The binder covers two neighboring surfaces of the bacterial transcription elongation factor GreA. One is the face of a long helix, where charged side chains surround an exposed phenylalanine. The other is a patch of loops, strands and short helices that offers prolines, aliphatic side chains and an arginine.

Target sequence: MTNQTVYLTPEGQQGLEEQLSQLMIQRREITKRIQEEREFGAFAEGGDFDEAKNELAFVEGRIRSIQQQLRNAVVVKEHTTRMVGLGSHVVVKRSDGSEGTYTIVGSPEANPREGRISNESPIGHALVGKGVGDEVSVEVPAGTLSLTVLEIT

The starting design is a helical minibinder of 92 residues: MPSREEFREELEDLLEDNVLDYYFMGPKELHFELFMIILRLIRILRKYGRREDAREIREKYFDYYKLKAMSEGELYELYREFYRIMKDLIAE

Predicted structure:
């Protein structure tokens, strides 16, 4: 994934930079714990040590991924309101009648709890290219998720 | 020992994250998010005295490089598996 263009909002780029800073702190902390185990046997039996090594691999992998994404980033500041695309703010009506608001973003900046959904996710991919009034249905483990596009800004 | 209600609440929060990741995250980042779900489940199980369950989850699932190597379909199936695991724990 080393040379793919990554499309980000300005907020997404800033978020990745902040996440990278936090991960570098975590890497230092985990590395210190692993070194203490090698010197003093501070961990309980091998399971805790293996767990720390897995965490370090994860953190280092995430750091490399974010650095690559930032190097390949194209910041998208403008988008059409004619159809759903990267950067769109989409108001949908769910099958239960409630409304939801999503921002369509690149995968690195997705944060579902804050309403930012990936254009490559099951729901995001189904929404991209849709216009106001269109309905989206996605088959998922919990059943069929249906959304109707109410507004695109 | 922390309360059963607190245990259920933490599992329900993690279950919500599992569902949200499944629907709204792209496949390219999914192995990172799934690794965090697995780690959080292990930590919750340990915190609430479920040491055997935590060990089983760790031994079976907690392997970053295995997750990194999984296909999109394999990652989504693992999300479904963890959905069921957490639902079963909540129902106890």
């Amino acid at each position: 994934m080393t040379n793919q263009t990554v499309y980000l909002t300005p907020e997404g780029q800033q978020g990745l930079e902040e996440q990278l800073s936090q991960l570098m702190i975590q890497r230092r902390e985990i590395t210190k714990r692993i070194q203490e185990e090698r010197e003093f046997g501070a961990f309980a039996e091998g399971g805790d040590f293996d767990e720390a090594k897995n965490e370090l691999a994860f953190v280092e992998g995430r750091i490399r991924s974010i650095q690559q994404q930032l190097r390949n980033a194209v910041v998208v500041k403008e988008h059409t309101t004619r159809m759903v695309g990267l950067g769109s703010h989409v108001v949908v009506k769910r099958s239960d009648g409630s409304e939801g608001t999503y921002t369509i973003v690149g995968s690195p900046e997705a944060n579902p709890r804050e309403g930012r959904i990936s254009n490559e996710s099951p729901i995001g991919h189904a929404l991209v290219g849709k216009g106001v009034g269109d309905e989206v249905s996605v088959e998922v483990p919990a059943g069929t998720l249906s959304l109707t596009v109410l507004e695109i800004t | 020992m922390p309360s059963r209600e607190e245990f259920r609440e933490e599992l329900e929060d993690l279950l919500e994250d599992n569902v949200l990741d499944y629907y709204f995250m792209g496949p390219k980042e999914l192995h990172f998010e799934l690794f965090m779900i697995i780690l959080r489940l292990i930590r919750i199980l340990r915190k609430y005295g479920r040491r055997e369950d935590a060990r089983e989850i760790r031994e079976k699932y907690f392997d970053y490089y295995k997750l990194k190597a999984m296909s999109e379909g394999e990652l989504y199936e693992l999300y479904r598996e963890f959905y069921r695991i957490m639902k079963d724990l909540i129902a106890e």

All structures and outcomes here are computed, and none comes from a binding experiment. Each candidate makes one or more replacements in the baseline, the best design so far, and is compared with it. Replacements always refer to the binder.

## Candidate 1: F62L

The first replacement is F62L. The predicted outcome is a large loss of affinity. Binder F62 lies in a loop and rests against target E51 and N54 on the long helix. Leucine reaches only E51, and new contacts elsewhere do not compensate, which suggests that the broad ring fits this spot better. F62 stays.

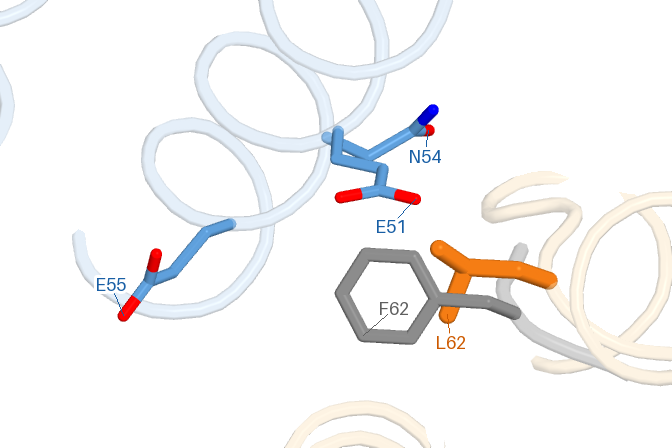
F62L beside target E51, N54 and E55, with the old side chain gray, the new one orange and target residues blue. The close-ups each come from a single predicted structure, whose polar contacts are dashed; a bond that most other predictions lack is treated as absent in the text.

## Candidate 2: F62Y

When F62Y is modeled, the complex is greatly destabilized. Tyrosine adds only a hydroxyl to the ring that meets target E51 and N54, yet the binder can no longer be placed reliably. There may be no room for that polar group, though no dependable structure shows this. The baseline is unchanged.

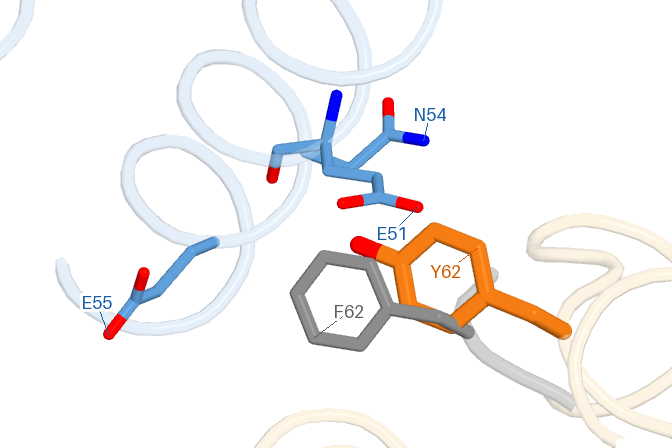
F62Y with target E51, N54 and E55.

## Candidate 3: F32Y+R46H

The binding prediction for F32Y+R46H is a loss. Both positions lie on binder helix 2. Tyrosine keeps the phenylalanine's contacts with target F58, G61, R62 and S65 and adds a hydrogen bond to the G61 backbone. Histidine, shorter than arginine and mostly neutral, gives up the salt bridge to target E51. The missing bridge is a plausible cause, but neither replacement is tested alone. Both are discarded.

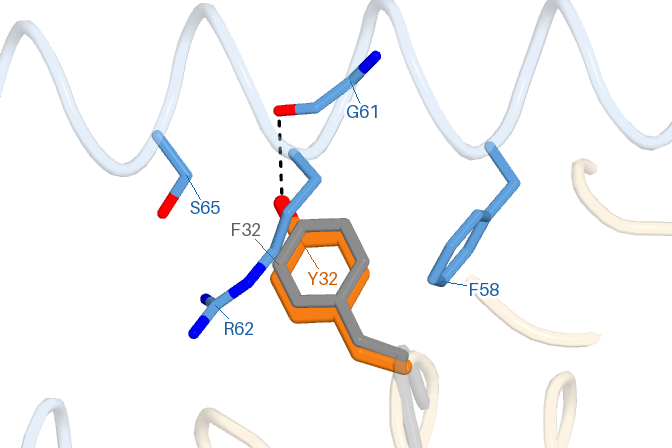
F32Y with target F58, G61, R62 and S65.

## Candidate 4: Y22V+Y65L

Should Y22V+Y65L be adopted, the target is expected to be held more weakly. Binder Y22 on helix 1 lies against target V140 and P141, while binder Y65 on helix 4 touches target A57. Neither smaller side chain keeps a stable contact. Binder D13 and E16 also lose their salt bridges to target R113, so helix 1 may have shifted. Both tyrosines stay.

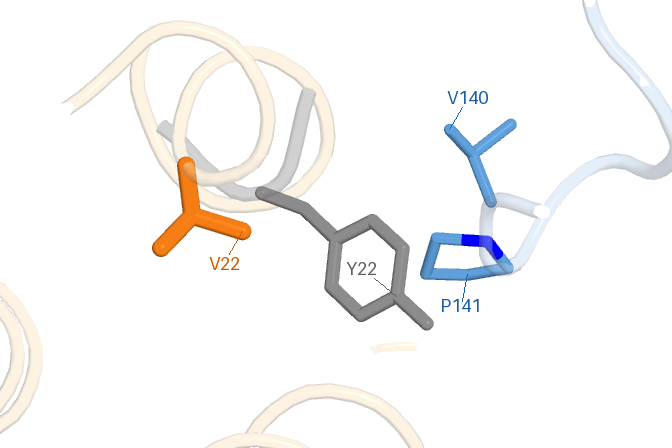
Y22V with target V140 and P141.

## Candidate 5: G26S+R43W

For G26S+R43W, the predicted outcome is a large loss of affinity. In the baseline, binder G26 sits in a loop that grazes target S107, S118, E120 and S121, and binder R43 on helix 2 forms a salt bridge with target E55. The candidate yields no trustworthy arrangement. Serine might crowd or strain the loop, and tryptophan cannot supply the charge, but their effects cannot be separated. Neither is kept.

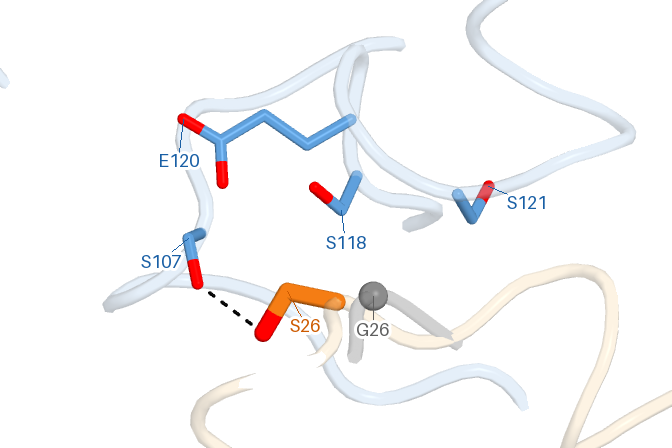
G26S with target S107, S118, E120 and S121.

## Candidate 6: H31P

Modeling H31P gives a more stable complex. Neither histidine nor proline at this position in binder helix 2 makes a lasting contact with the target, so contacts do not explain the gain. Proline restricts the backbone and might favor a useful shape near the start of the helix. H31P enters the baseline.

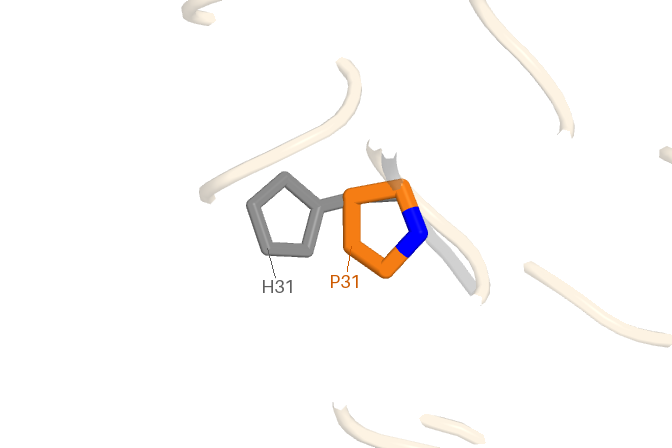
H31P, with no target residue near enough to be drawn.

## Candidate 7: Y23A+R80Y

The computed verdict on Y23A+R80Y is a gain in binding. On binder helix 1, alanine gives up the tyrosine's packing against target I123, V140 and L145 but preserves the backbone hydrogen bonds to target S121 and I123. Binder V19 now reaches target V140 and A142, and binder F24 reaches target L145.

On binder helix 5, R80 touches only target P141, whereas Y80 also lies against V140 and hydrogen bonds to its backbone. Removing one ring may let other side chains settle onto this nonpolar patch, although the credit belongs to the pair. Both replacements are carried forward.

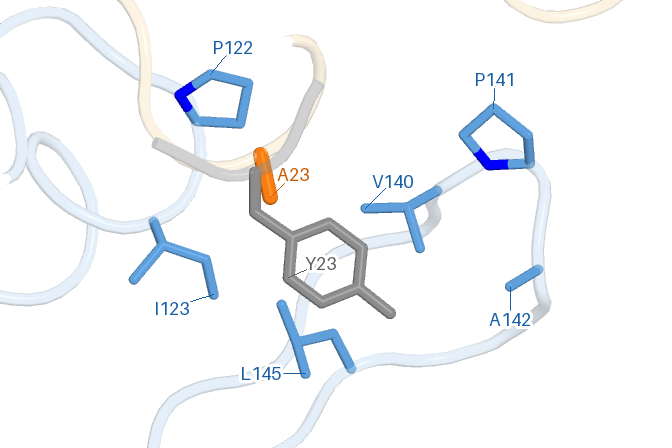
Y23A with target P122, I123, V140, P141, A142 and L145.

## Candidate 8: K66R

With K66R, the target is predicted to be held about as tightly as before. The replacement preserves a positive charge on binder helix 4, and neither side chain engages the target consistently. The baseline keeps K66.

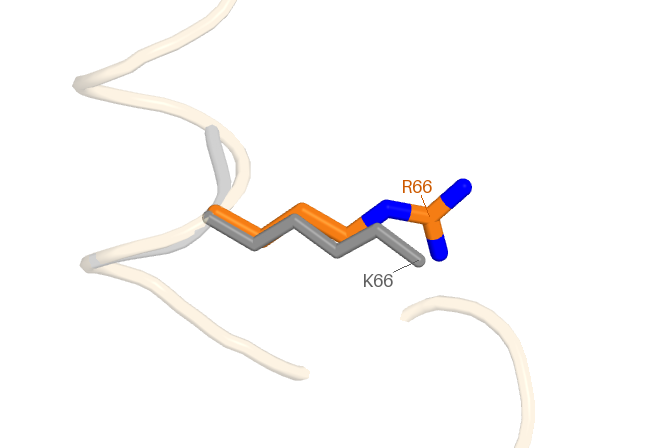
K66R, with no target residue close enough to show.

## Candidate 9: G26P+I42A+D63N

This candidate combines G26P+I42A+D63N. The predicted outcome is a steep fall in affinity. In the baseline, binder loop residues G26 and D63 only brush the target, the latter at N54, and I42 on binder helix 2 has no persistent contact. No reliable complex emerges after the change. As with candidate 5, the loss of glycine may disturb the loop, but its companions could also be responsible. All three are dropped.

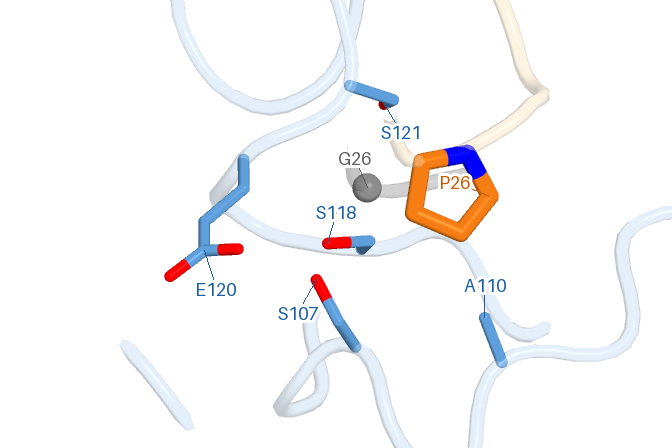
G26P with target S107, A110, S118, E120 and S121.

## Candidate 10: A23Q

When A23Q is modeled, the complex is strongly destabilized. Glutamine keeps the backbone hydrogen bonds and adds packing against target I123 and V140. However, binder V19 loses target V140 and A142, and binder F24 loses target L145. A long polar side chain apparently displaces better-suited nonpolar contacts, and a new salt bridge from binder R58 to target E51 does not offset this. A23 stays.

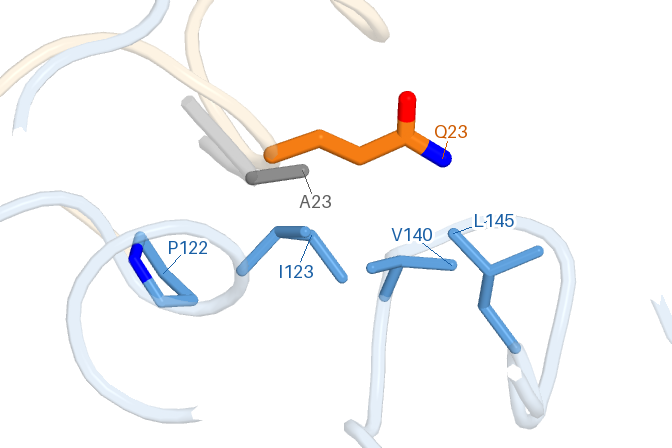
A23Q with target P122, I123, V140 and L145.

## Candidate 11: D13T+D17K+A23L

The binding prediction for D13T+D17K+A23L is a loss. Binder D13 and D17 on helix 1 both form salt bridges with target R113; neutral threonine and positive lysine scarcely touch it. Leucine, like glutamine, meets target I123 and V140 while binder V19 loses its contacts. Lost charge pairing and crowding may both contribute. The baseline stands.

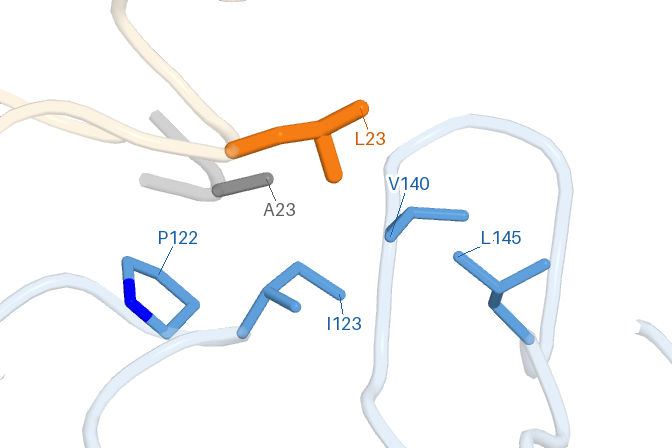
A23L with target P122, I123, V140 and L145.

## Candidate 12: D21A+K28E+Y76R

Should D21A+K28E+Y76R be adopted, the target is expected to be held more tightly. Position 21 on binder helix 1 has no stable contact before or after. On helix 2, K28 has none in the baseline, and E28 only skims target Q69. On helix 5, arginine lies against target P122 as tyrosine does. These small differences neither explain the gain nor single out a replacement. All three join the baseline.

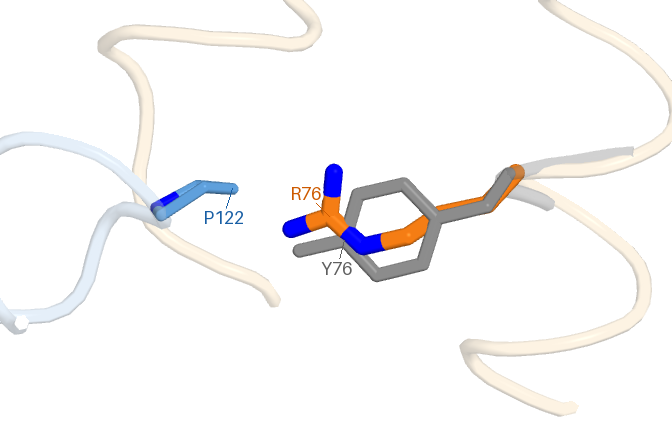
Y76R with target P122.

## Candidate 13: M25V+L39R

For M25V+L39R, the predicted outcome is essentially unchanged affinity. In the binder loop, valine covers target A110 and P112 as methionine does. On binder helix 2, arginine trades leucine's packing against target E55 for glancing contact with E55 and F58. Binder L20 and F24 lose contact with target R113 and L145, respectively, at no evident net cost. The pair is not adopted.

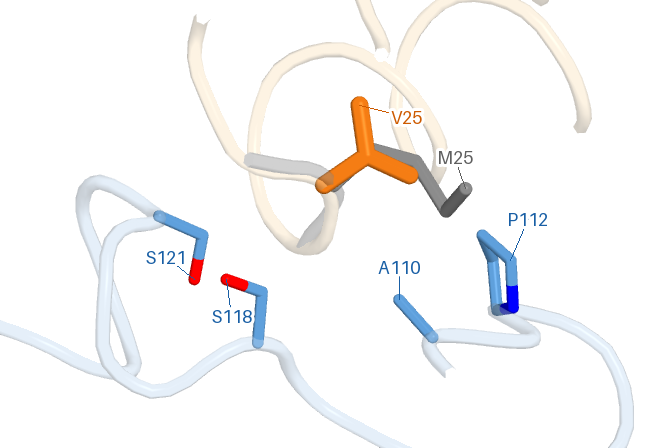
M25V with target A110, P112, S118 and S121.

## Candidate 14: F35T+R43L

Modeling F35T+R43L gives a less stable complex. On binder helix 2, F35 spans target N54, E55 and F58, but threonine reaches only F58. Leucine removes the salt bridge to target E55. Binder F32 and L39 also lose contacts while binder Y64 and Y65 gain some, suggesting a less favorable seating on the long helix. Either replacement could be responsible, and neither is kept.

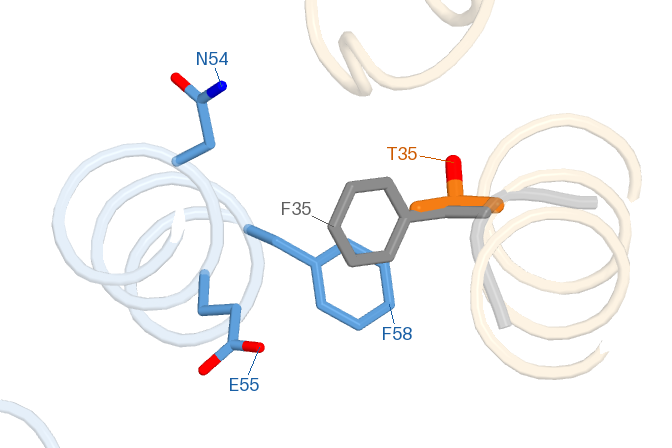
F35T with target N54, E55 and F58.

## Candidate 15: R58K

The computed verdict on R58K is little or no change in binding. Arginine on binder helix 3 lightly touches target G47 and E51. Lysine forms a hydrogen bond to the G47 backbone, perhaps worth little at an edge where water competes. R58 stays.

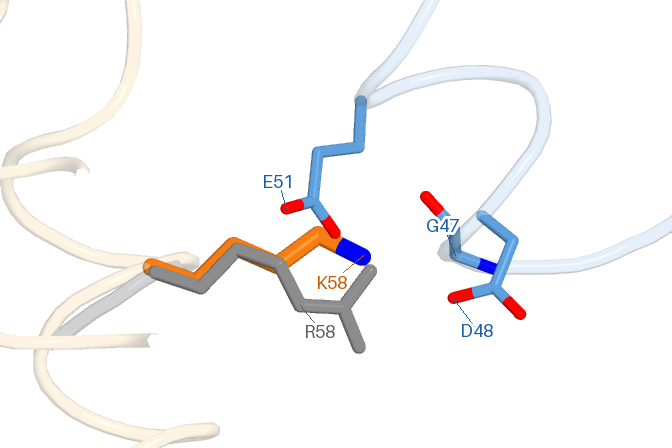
R58K with target G47, D48 and E51.

## The resulting design

The best design is candidate 12, which carries D21A+Y23A+K28E+H31P+Y76R+R80Y and is predicted to bind far better than the starting design.

Final sequence: MPSREEFREELEDLLEDNVLAYAFMGPEELPFELFMIILRLIRILRKYGRREDAREIREKYFDYYKLKAMSEGELRELYYEFYRIMKDLIAE

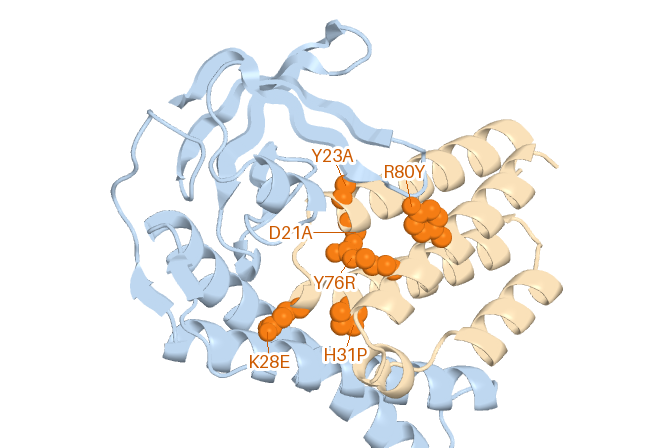
The final complex, with the target pale blue, the binder pale orange and side chains that differ from the start as orange spheres.

Along the target's long helix, the predictions favor aromatic packing flanked by positive charge. Binder F32, F35 and Y64 gather around target F58, and binder R43 and R46 pair with target E55 and E51. The clearest preference is for phenylalanine at binder position 62, where both leucine and tyrosine fare much worse.

On the other surface, they favor acidic side chains at binder positions 13, 16 and 17 around target R113, and backbone hydrogen bonds from binder positions 23 and 24 to target S118, S121 and I123. A small alanine at 23 goes with nonpolar coverage of target V140, P141, A142 and L145 by binder V19, Y22, F24 and Y80. Binder P31 and the combination of A21, E28 and R76 are also favored, for reasons the contacts leave open.

The predictions argue against glutamine at binder position 23. On the less direct evidence of combined replacements, they also discourage leucine there, replacing G26, shrinking the interface aromatics at 22, 35 and 65, and removing the charges that pair with target E51, E55 and R113.